Client: A loop tryptophan stands out at this site on polynucleotide kinase, beside two helices. My mutations are all in a minibinder aimed there.

Target: MKNILVENLNLKLKEGHAVCFDFDGVIHKYSKGWQDGSIYDEYNKEIINLMCFLQKAGIPIFICSTREPMQIISWWNKQGFWCEAVSISNDKTFWNDLNCIGVTNRKLPAQLYIDDRAYNYSEQTMKEIILDLSVKE

Starting binder: SWRPILKDGQEGATPILAERDGFTDEQEQRVLAMLDEIYAEAKREDLSPDEFFARWVEAYLEVKAAQ

Folding the sequences together gives this model.
Amino acid sequence: MKNILVENLNLKLKEGHAVCFDFDGVIHKYSKGWQDGSIYDEYNKEIINLMCFLQKAGIPIFICSTREPMQIISWWNKQGFWCEAVSISNDKTFWNDLNCIGVTNRKLPAQLYIDDRAYNYSEQTMKEIILDLSVKE
Amino acid sequence: SWRPILKDGQEGATPILAERDGFTDEQEQRVLAMLDEIYAEAKREDLSPDEFFARWVEAYLEVKAAQ
């Protein structure tokens, strides 16, 4: 049922394959970087809306963060979002639930990782990547 | 509450998809007007999130088919 919605909207996504969101700098604005380990900033409404949209289109959604999962789960569930967040069991090797947001500190398989500190590798050479990373004078 | 979040996402997605698909301004506004009607129905009839989302997809596709 829900996979038909992805196809009907002509999205370049695969039904049943998860999308992974980073927490700090993505869901959590994290504008001051590390402080005391608390979740101290606003959430990014654009990202929350995107997570909801993709999940309702039939895409499982999980959060991957170095934070302890229960910290994120407690925070998420207090916000009153559209669904609850739950810890992904250690014996699961992928996330396919469409009724909850999964939370883990393991890098599980996903068709897309939404992360503020990612380089989109697409067959670039070492030279191209170093030039992309170089400060322009 | 899930309703405002889902509606905000659909309102944000509508102009993006409409530009991709070559909608006129009138076609885009028709989808947005239909979304407002579907939102009111979702509240009135206590539609599930999945039903509300599917109704928006149907509205979008109806306008697209009329191009």

Consultant: That is the target's Trp82, which meets the binder's first helix. Every structure and binding effect here is computed rather than measured, and may be mistaken.

Client: Can I order aspartate in place of Ile5, with phenylalanine in place of Trp56, without losing binding?

Consultant: No, predicted binding drops sharply, and no reliable pose emerges. Ile5 rests on the target's Cys52, Phe81 and Trp82, and Trp56 on its Leu9 and Phe53. Charge and a smaller ring may both weaken these greasy contacts.

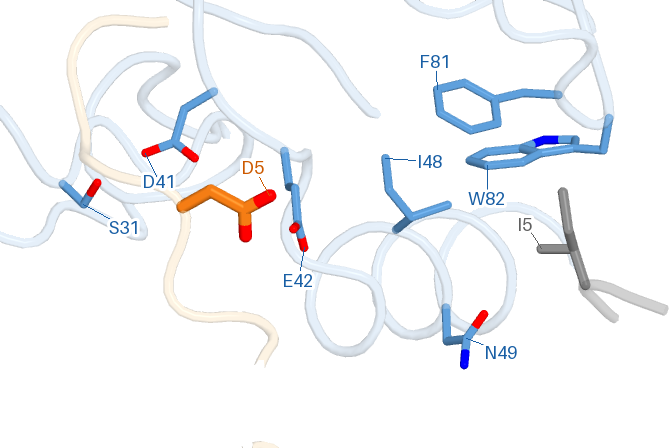
Aspartate in place of Ile5, overlaid on the earlier pose near target Phe81 and Trp82, with the old side chain gray, the new orange and the target blue. Here and below, any dashes link polar atoms that lie close in one sampled model; a bond that most other predictions lack is treated as absent in the text.

Client: With tryptophan in place of Leu6 and tyrosine in place of Arg20, does the binder hold on differently?

Consultant: Yes, its modelled hold is far weaker, with no dependable pose. Leu6 lies against the target's Cys52 and Lys56, where tryptophan may be too bulky. Tyrosine probably cannot reproduce Arg20's hydrogen bonds to the target backbone at Leu9 and Asn10.

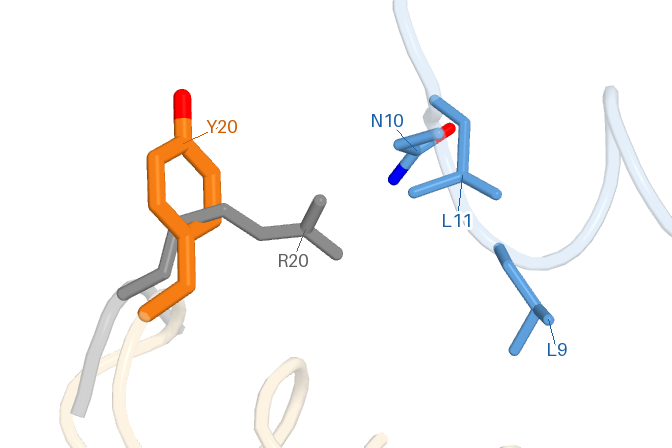
Tyrosine in place of Arg20, overlaid on the earlier pose by target Leu9 and Asn10.

Client: Say we engineer aspartate in place of Ile5 and alanine in place of Asp8. Gain, loss or no change?

Consultant: A predicted loss. Asp5 touches the target's Trp82 and hydrogen-bonds to its backbone, but gives up Cys52 and Phe81. Ala8 merely grazes the target's Asn49 and cannot keep the salt bridge to its Lys45.

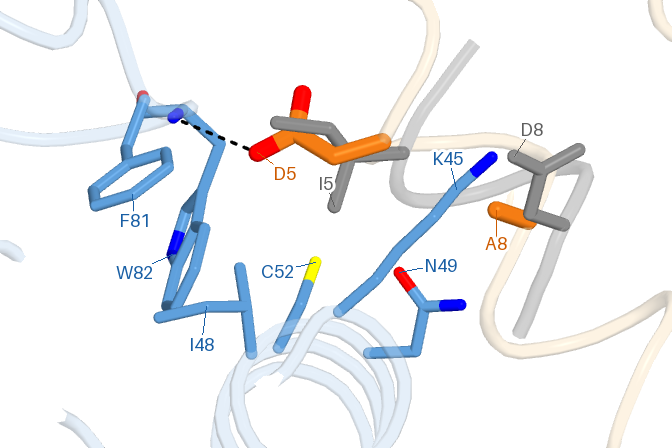
Aspartate in place of Ile5 and alanine in place of Asp8, near target Lys45 and Trp82.

Client: Does glutamine in place of Pro4 improve or worsen binding?

Consultant: It improves predicted binding, and this mutant becomes the working design. Neither residue steadily touches the target, so removing proline may help by regularizing the first helix. Ile5 gains the target's Ile48, though Asp8's salt bridge and Ser1's backbone bond to target Gly80 disappear.

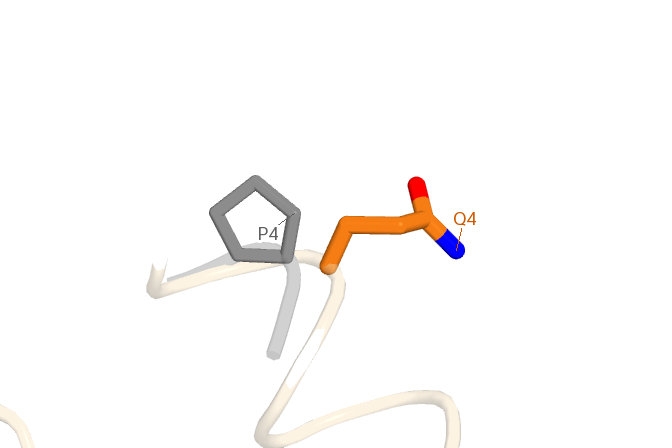
Glutamine in place of Pro4, with no target residue close enough to show.

Client: Can I safely order glutamine in place of Leu6 with phenylalanine in place of Leu61?

Consultant: No, expect much weaker binding, with no trustworthy pose. Leu6 covers the target's Cys52, and Leu61, in the third helix, meets its Asn8. Polarity at the former or a rigid ring at the latter could be responsible.

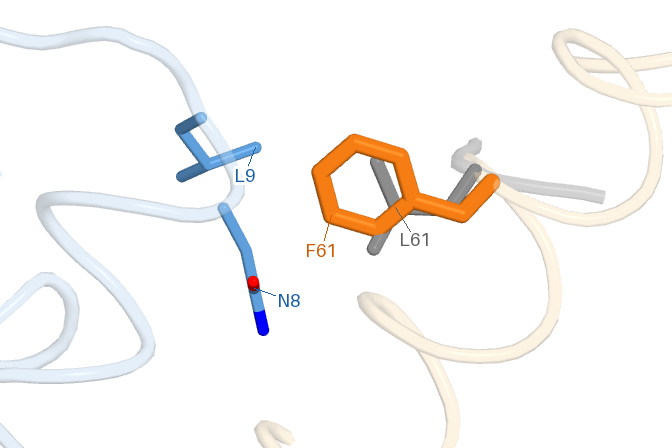
Phenylalanine in place of Leu61, overlaid on the earlier pose beside target Asn8 and Leu9.

Client: Would arginine in place of Leu6 and asparagine in place of Asp50 alter the grip?

Consultant: Yes, the predicted grip is far poorer, and the pose uncertain. Asp50 pairs with the target's Lys2 and Lys56. Asparagine removes that negative charge while arginine adds a positive one near Lys56, plausibly a poor match.

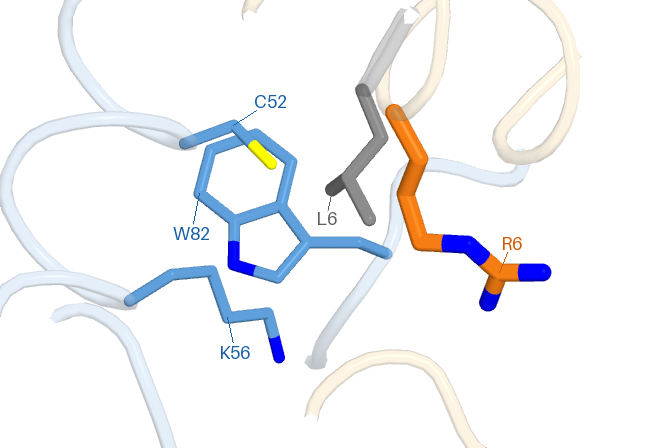
Arginine in place of Leu6, near target Cys52, Lys56 and Trp82.

Client: Suppose we put leucine in place of Ile5 and tyrosine in place of Phe53. Gain or loss?

Consultant: Loss, as modelled. Leu5 reaches the target's Lys45 but leaves its Cys52 and Trp82. Tyr53 picks up Cys52 but loses the target's Leu5, Leu9 and Ala57, which the phenylalanine touches. Even similar side chains seem to fit differently here.

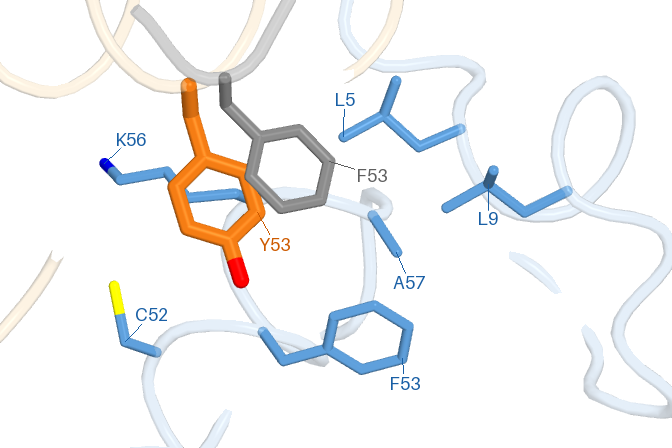
Tyrosine in place of binder Phe53, among target Leu5, Leu9, Phe53 and Ala57.

Client: Is methionine in place of Tyr60 better or worse for binding?

Consultant: Much worse in the prediction, with no settled pose. Tyr60 only brushes the target's Leu9, so contacts don't explain it. The ring may support the binder's own fold.

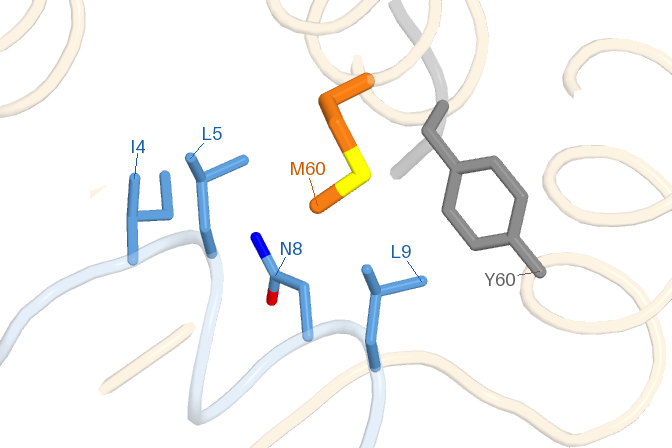
Methionine in place of Tyr60, near target Leu5, Asn8 and Leu9.

Client: Can I order glutamine in place of Leu6 and valine in place of Phe53 without worry?

Consultant: No, binding likely falls steeply, and the binder docks differently. Gln6 leaves the target's Cys52 for its Lys12, while Val53 sits on the target's Asn49, Cys52 and Phe53. Valine may be too small to span the original hydrophobic patch.

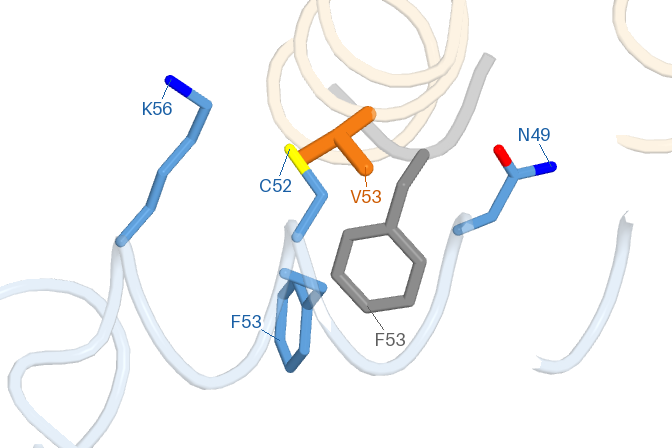
Valine in place of binder Phe53, with the old binder overlaid on the new pose near target Asn49, Cys52 and Phe53.

Client: If we swap in tryptophan in place of Val57 and glutamine in place of Leu61, does the hold change?

Consultant: Yes, it weakens greatly in the model, leaving no credible pose. Val57 nestles against the target's Leu5 and Leu9, where tryptophan may not fit. Glutamine also makes the position facing target Asn8 polar.

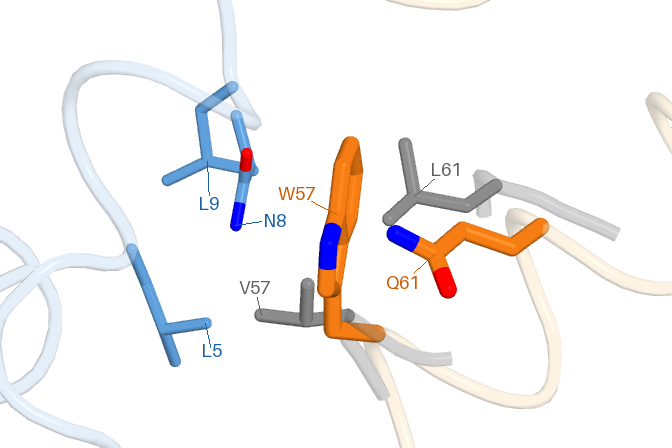
Tryptophan in place of Val57 and glutamine in place of Leu61, by target Leu5, Asn8 and Leu9.

Client: Say we build in lysine in place of Arg20 and leucine in place of Asp50. Gain or loss?

Consultant: A large predicted loss, without a reliable pose. Lysine keeps the charge but lacks arginine's forked tip for bonding to the target backbone at Leu9 and Asn10. Leucine cannot form Asp50's salt bridges. Either could matter.

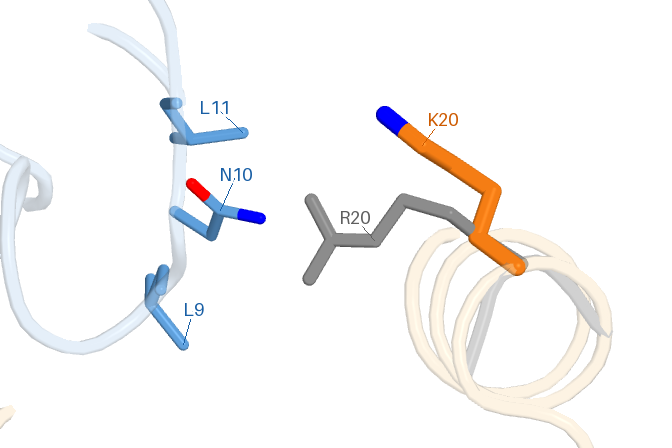
Lysine in place of Arg20, overlaid on the earlier pose by target Leu9 and Asn10.

Client: Do serine in place of Gly9 and isoleucine in place of Ala54 improve or worsen binding?

Consultant: They improve computed binding, and both join the working design. Gly9 hardly touches the target, whereas Ser9 hydrogen-bonds to its backbone at Asn49 and Phe53 and nudges against its Cys52. Asp8's salt bridge returns, though Ile5 loses the target's Ile48 and Cys52. Position 54 has no steady contact either way, so serine is the likelier cause, but it isn't tested alone.

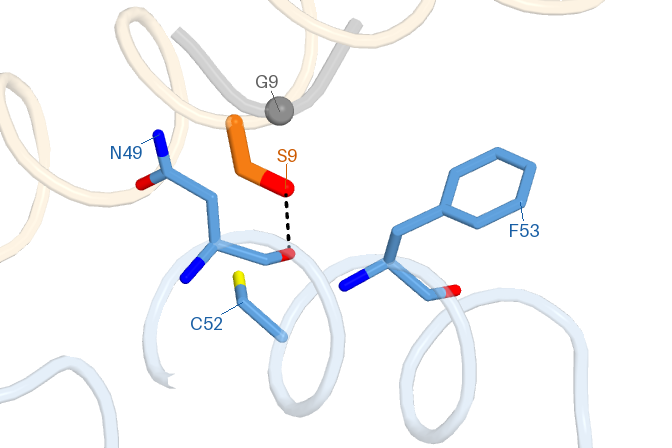
Serine in place of Gly9, beside target Asn49, Cys52 and Phe53.

Client: Is it safe to order lysine in place of Arg3 with phenylalanine in place of Trp56?

Consultant: No, binding is expected to drop heavily, with no convincing pose. Arg3 has no steady target contact, while Trp56 leans on the target's Phe53. Both mutants with this smaller ring fare badly, which casts suspicion on it, though each carries another mutation.

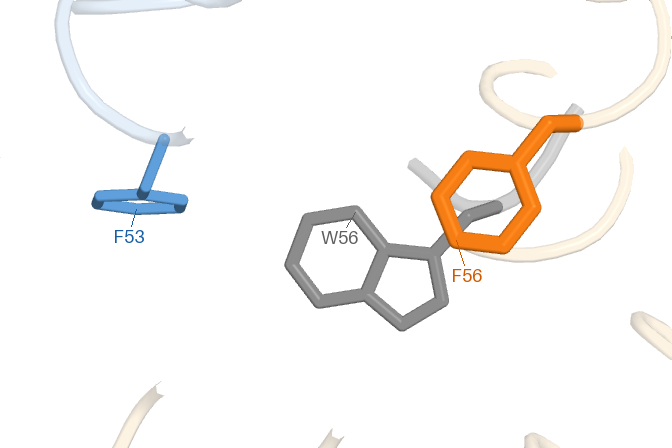
Phenylalanine in place of Trp56, overlaid on the earlier pose next to target Phe53.

Client: With methionine in place of Leu6, does the binder hold on any differently?

Consultant: Yes, its predicted hold is far weaker, and no firm pose appears. Leu6 now lies against the target's Cys52 and Trp82. Methionine is also hydrophobic, so those contacts offer no clear explanation.

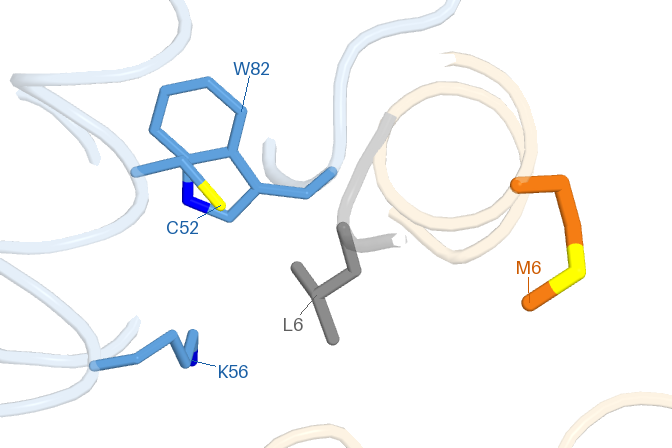
Methionine in place of Leu6, overlaid on the earlier pose near target Cys52, Lys56 and Trp82.

Client: Suppose we engineer glutamate in place of Leu6 and leucine in place of Phe53. Gain or loss?

Consultant: A large computed loss, with the pose unresolved. Glutamate brings charge to the target's Cys52 and Trp82. Leucine may cover its Leu5, Phe53, Lys56 and Ala57 less well than a ring does.

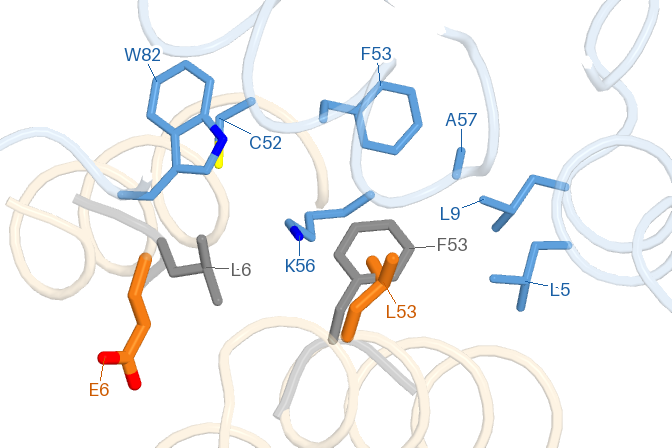
Glutamate in place of Leu6 and leucine in place of Phe53, overlaid on the earlier pose near target Cys52, Phe53 and Trp82.

Client: Does methionine in place of Leu6, with methionine in place of Gln10, help or hurt binding?

Consultant: It helps predicted binding, and the working design takes both. Met6 keeps the target's Cys52 and Trp82 and adds its Lys56, while Trp56 regains target Leu9. Since Met6 alone does so poorly, Met10 makes the difference in this pairing. Yet position 10 has no steady target contact before or after, so its effect may be indirect.

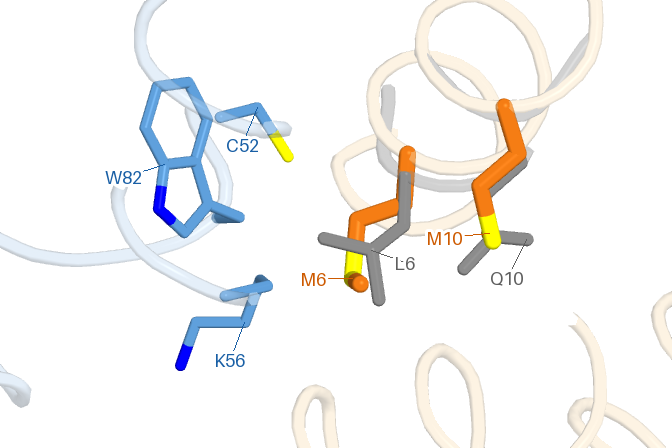
Methionine in place of both Leu6 and Gln10, with target Cys52, Lys56 and Trp82.

Client: Can I order alanine in place of Asp50 and methionine in place of Leu61 without losing binding?

Consultant: No, predicted binding falls sharply and the pose changes. Ala50 lacks the salt bridge to target Lys56 and only skims the target's Leu9 and Phe53. Met61 moves from the target's Asn8 to its Cys52 and Trp82. Losing the charge pair may help unseat the binder.

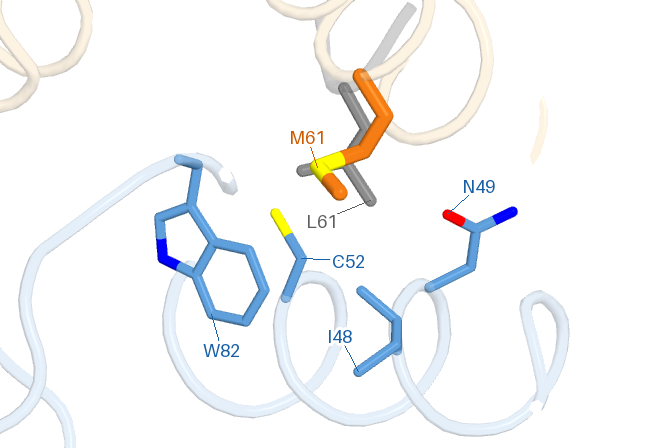
Methionine in place of Leu61, with the old binder overlaid on the new pose near target Cys52 and Trp82.

Client: Which design comes out best overall?

Consultant: The one carrying Gln4, Ser9, Ile54, Met6 and Met10. It is predicted to bind far better than the start, with a confidently modelled interface.

Its sequence: SWRQIMKDSMEGATPILAERDGFTDEQEQRVLAMLDEIYAEAKREDLSPDEFFIRWVEAYLEVKAAQ

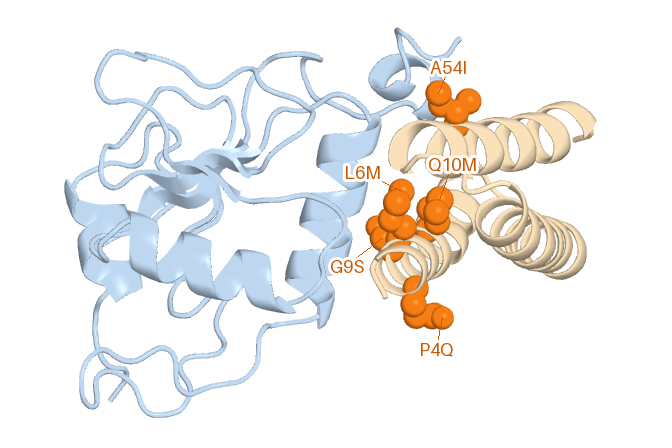
The final complex, with the target pale blue, the binder pale orange and the changed side chains as orange spheres.

Client: So what does this target want from a binder?

Consultant: The predictions favor hydrophobic cover on two patches. The binder's Trp2, Ile5 and Met6, the last accompanied by Met10, cover the area around target Trp82, Phe81 and Cys52. Aromatic Phe53 and Trp56 and compact Val57 cover the target's Leu5, Leu9 and Phe53, with Leu61 alongside on its Asn8.

They also favor polar anchors: acidic Asp8 and Asp50 facing target Lys45 and Lys56, and Ser9 and Arg20 bonding to target backbone. Off the main interface, glutamine beats proline at binder position 4, and Tyr60 is worth keeping.

They disfavor mutants with polar or charged residues at binder positions 5 and 6, smaller side chains at 53 and 56, extra bulk at 6 and 57, or replacements for Arg20, Asp50 and Leu61. Most of those mutations come in pairs, so individual blame remains an inference.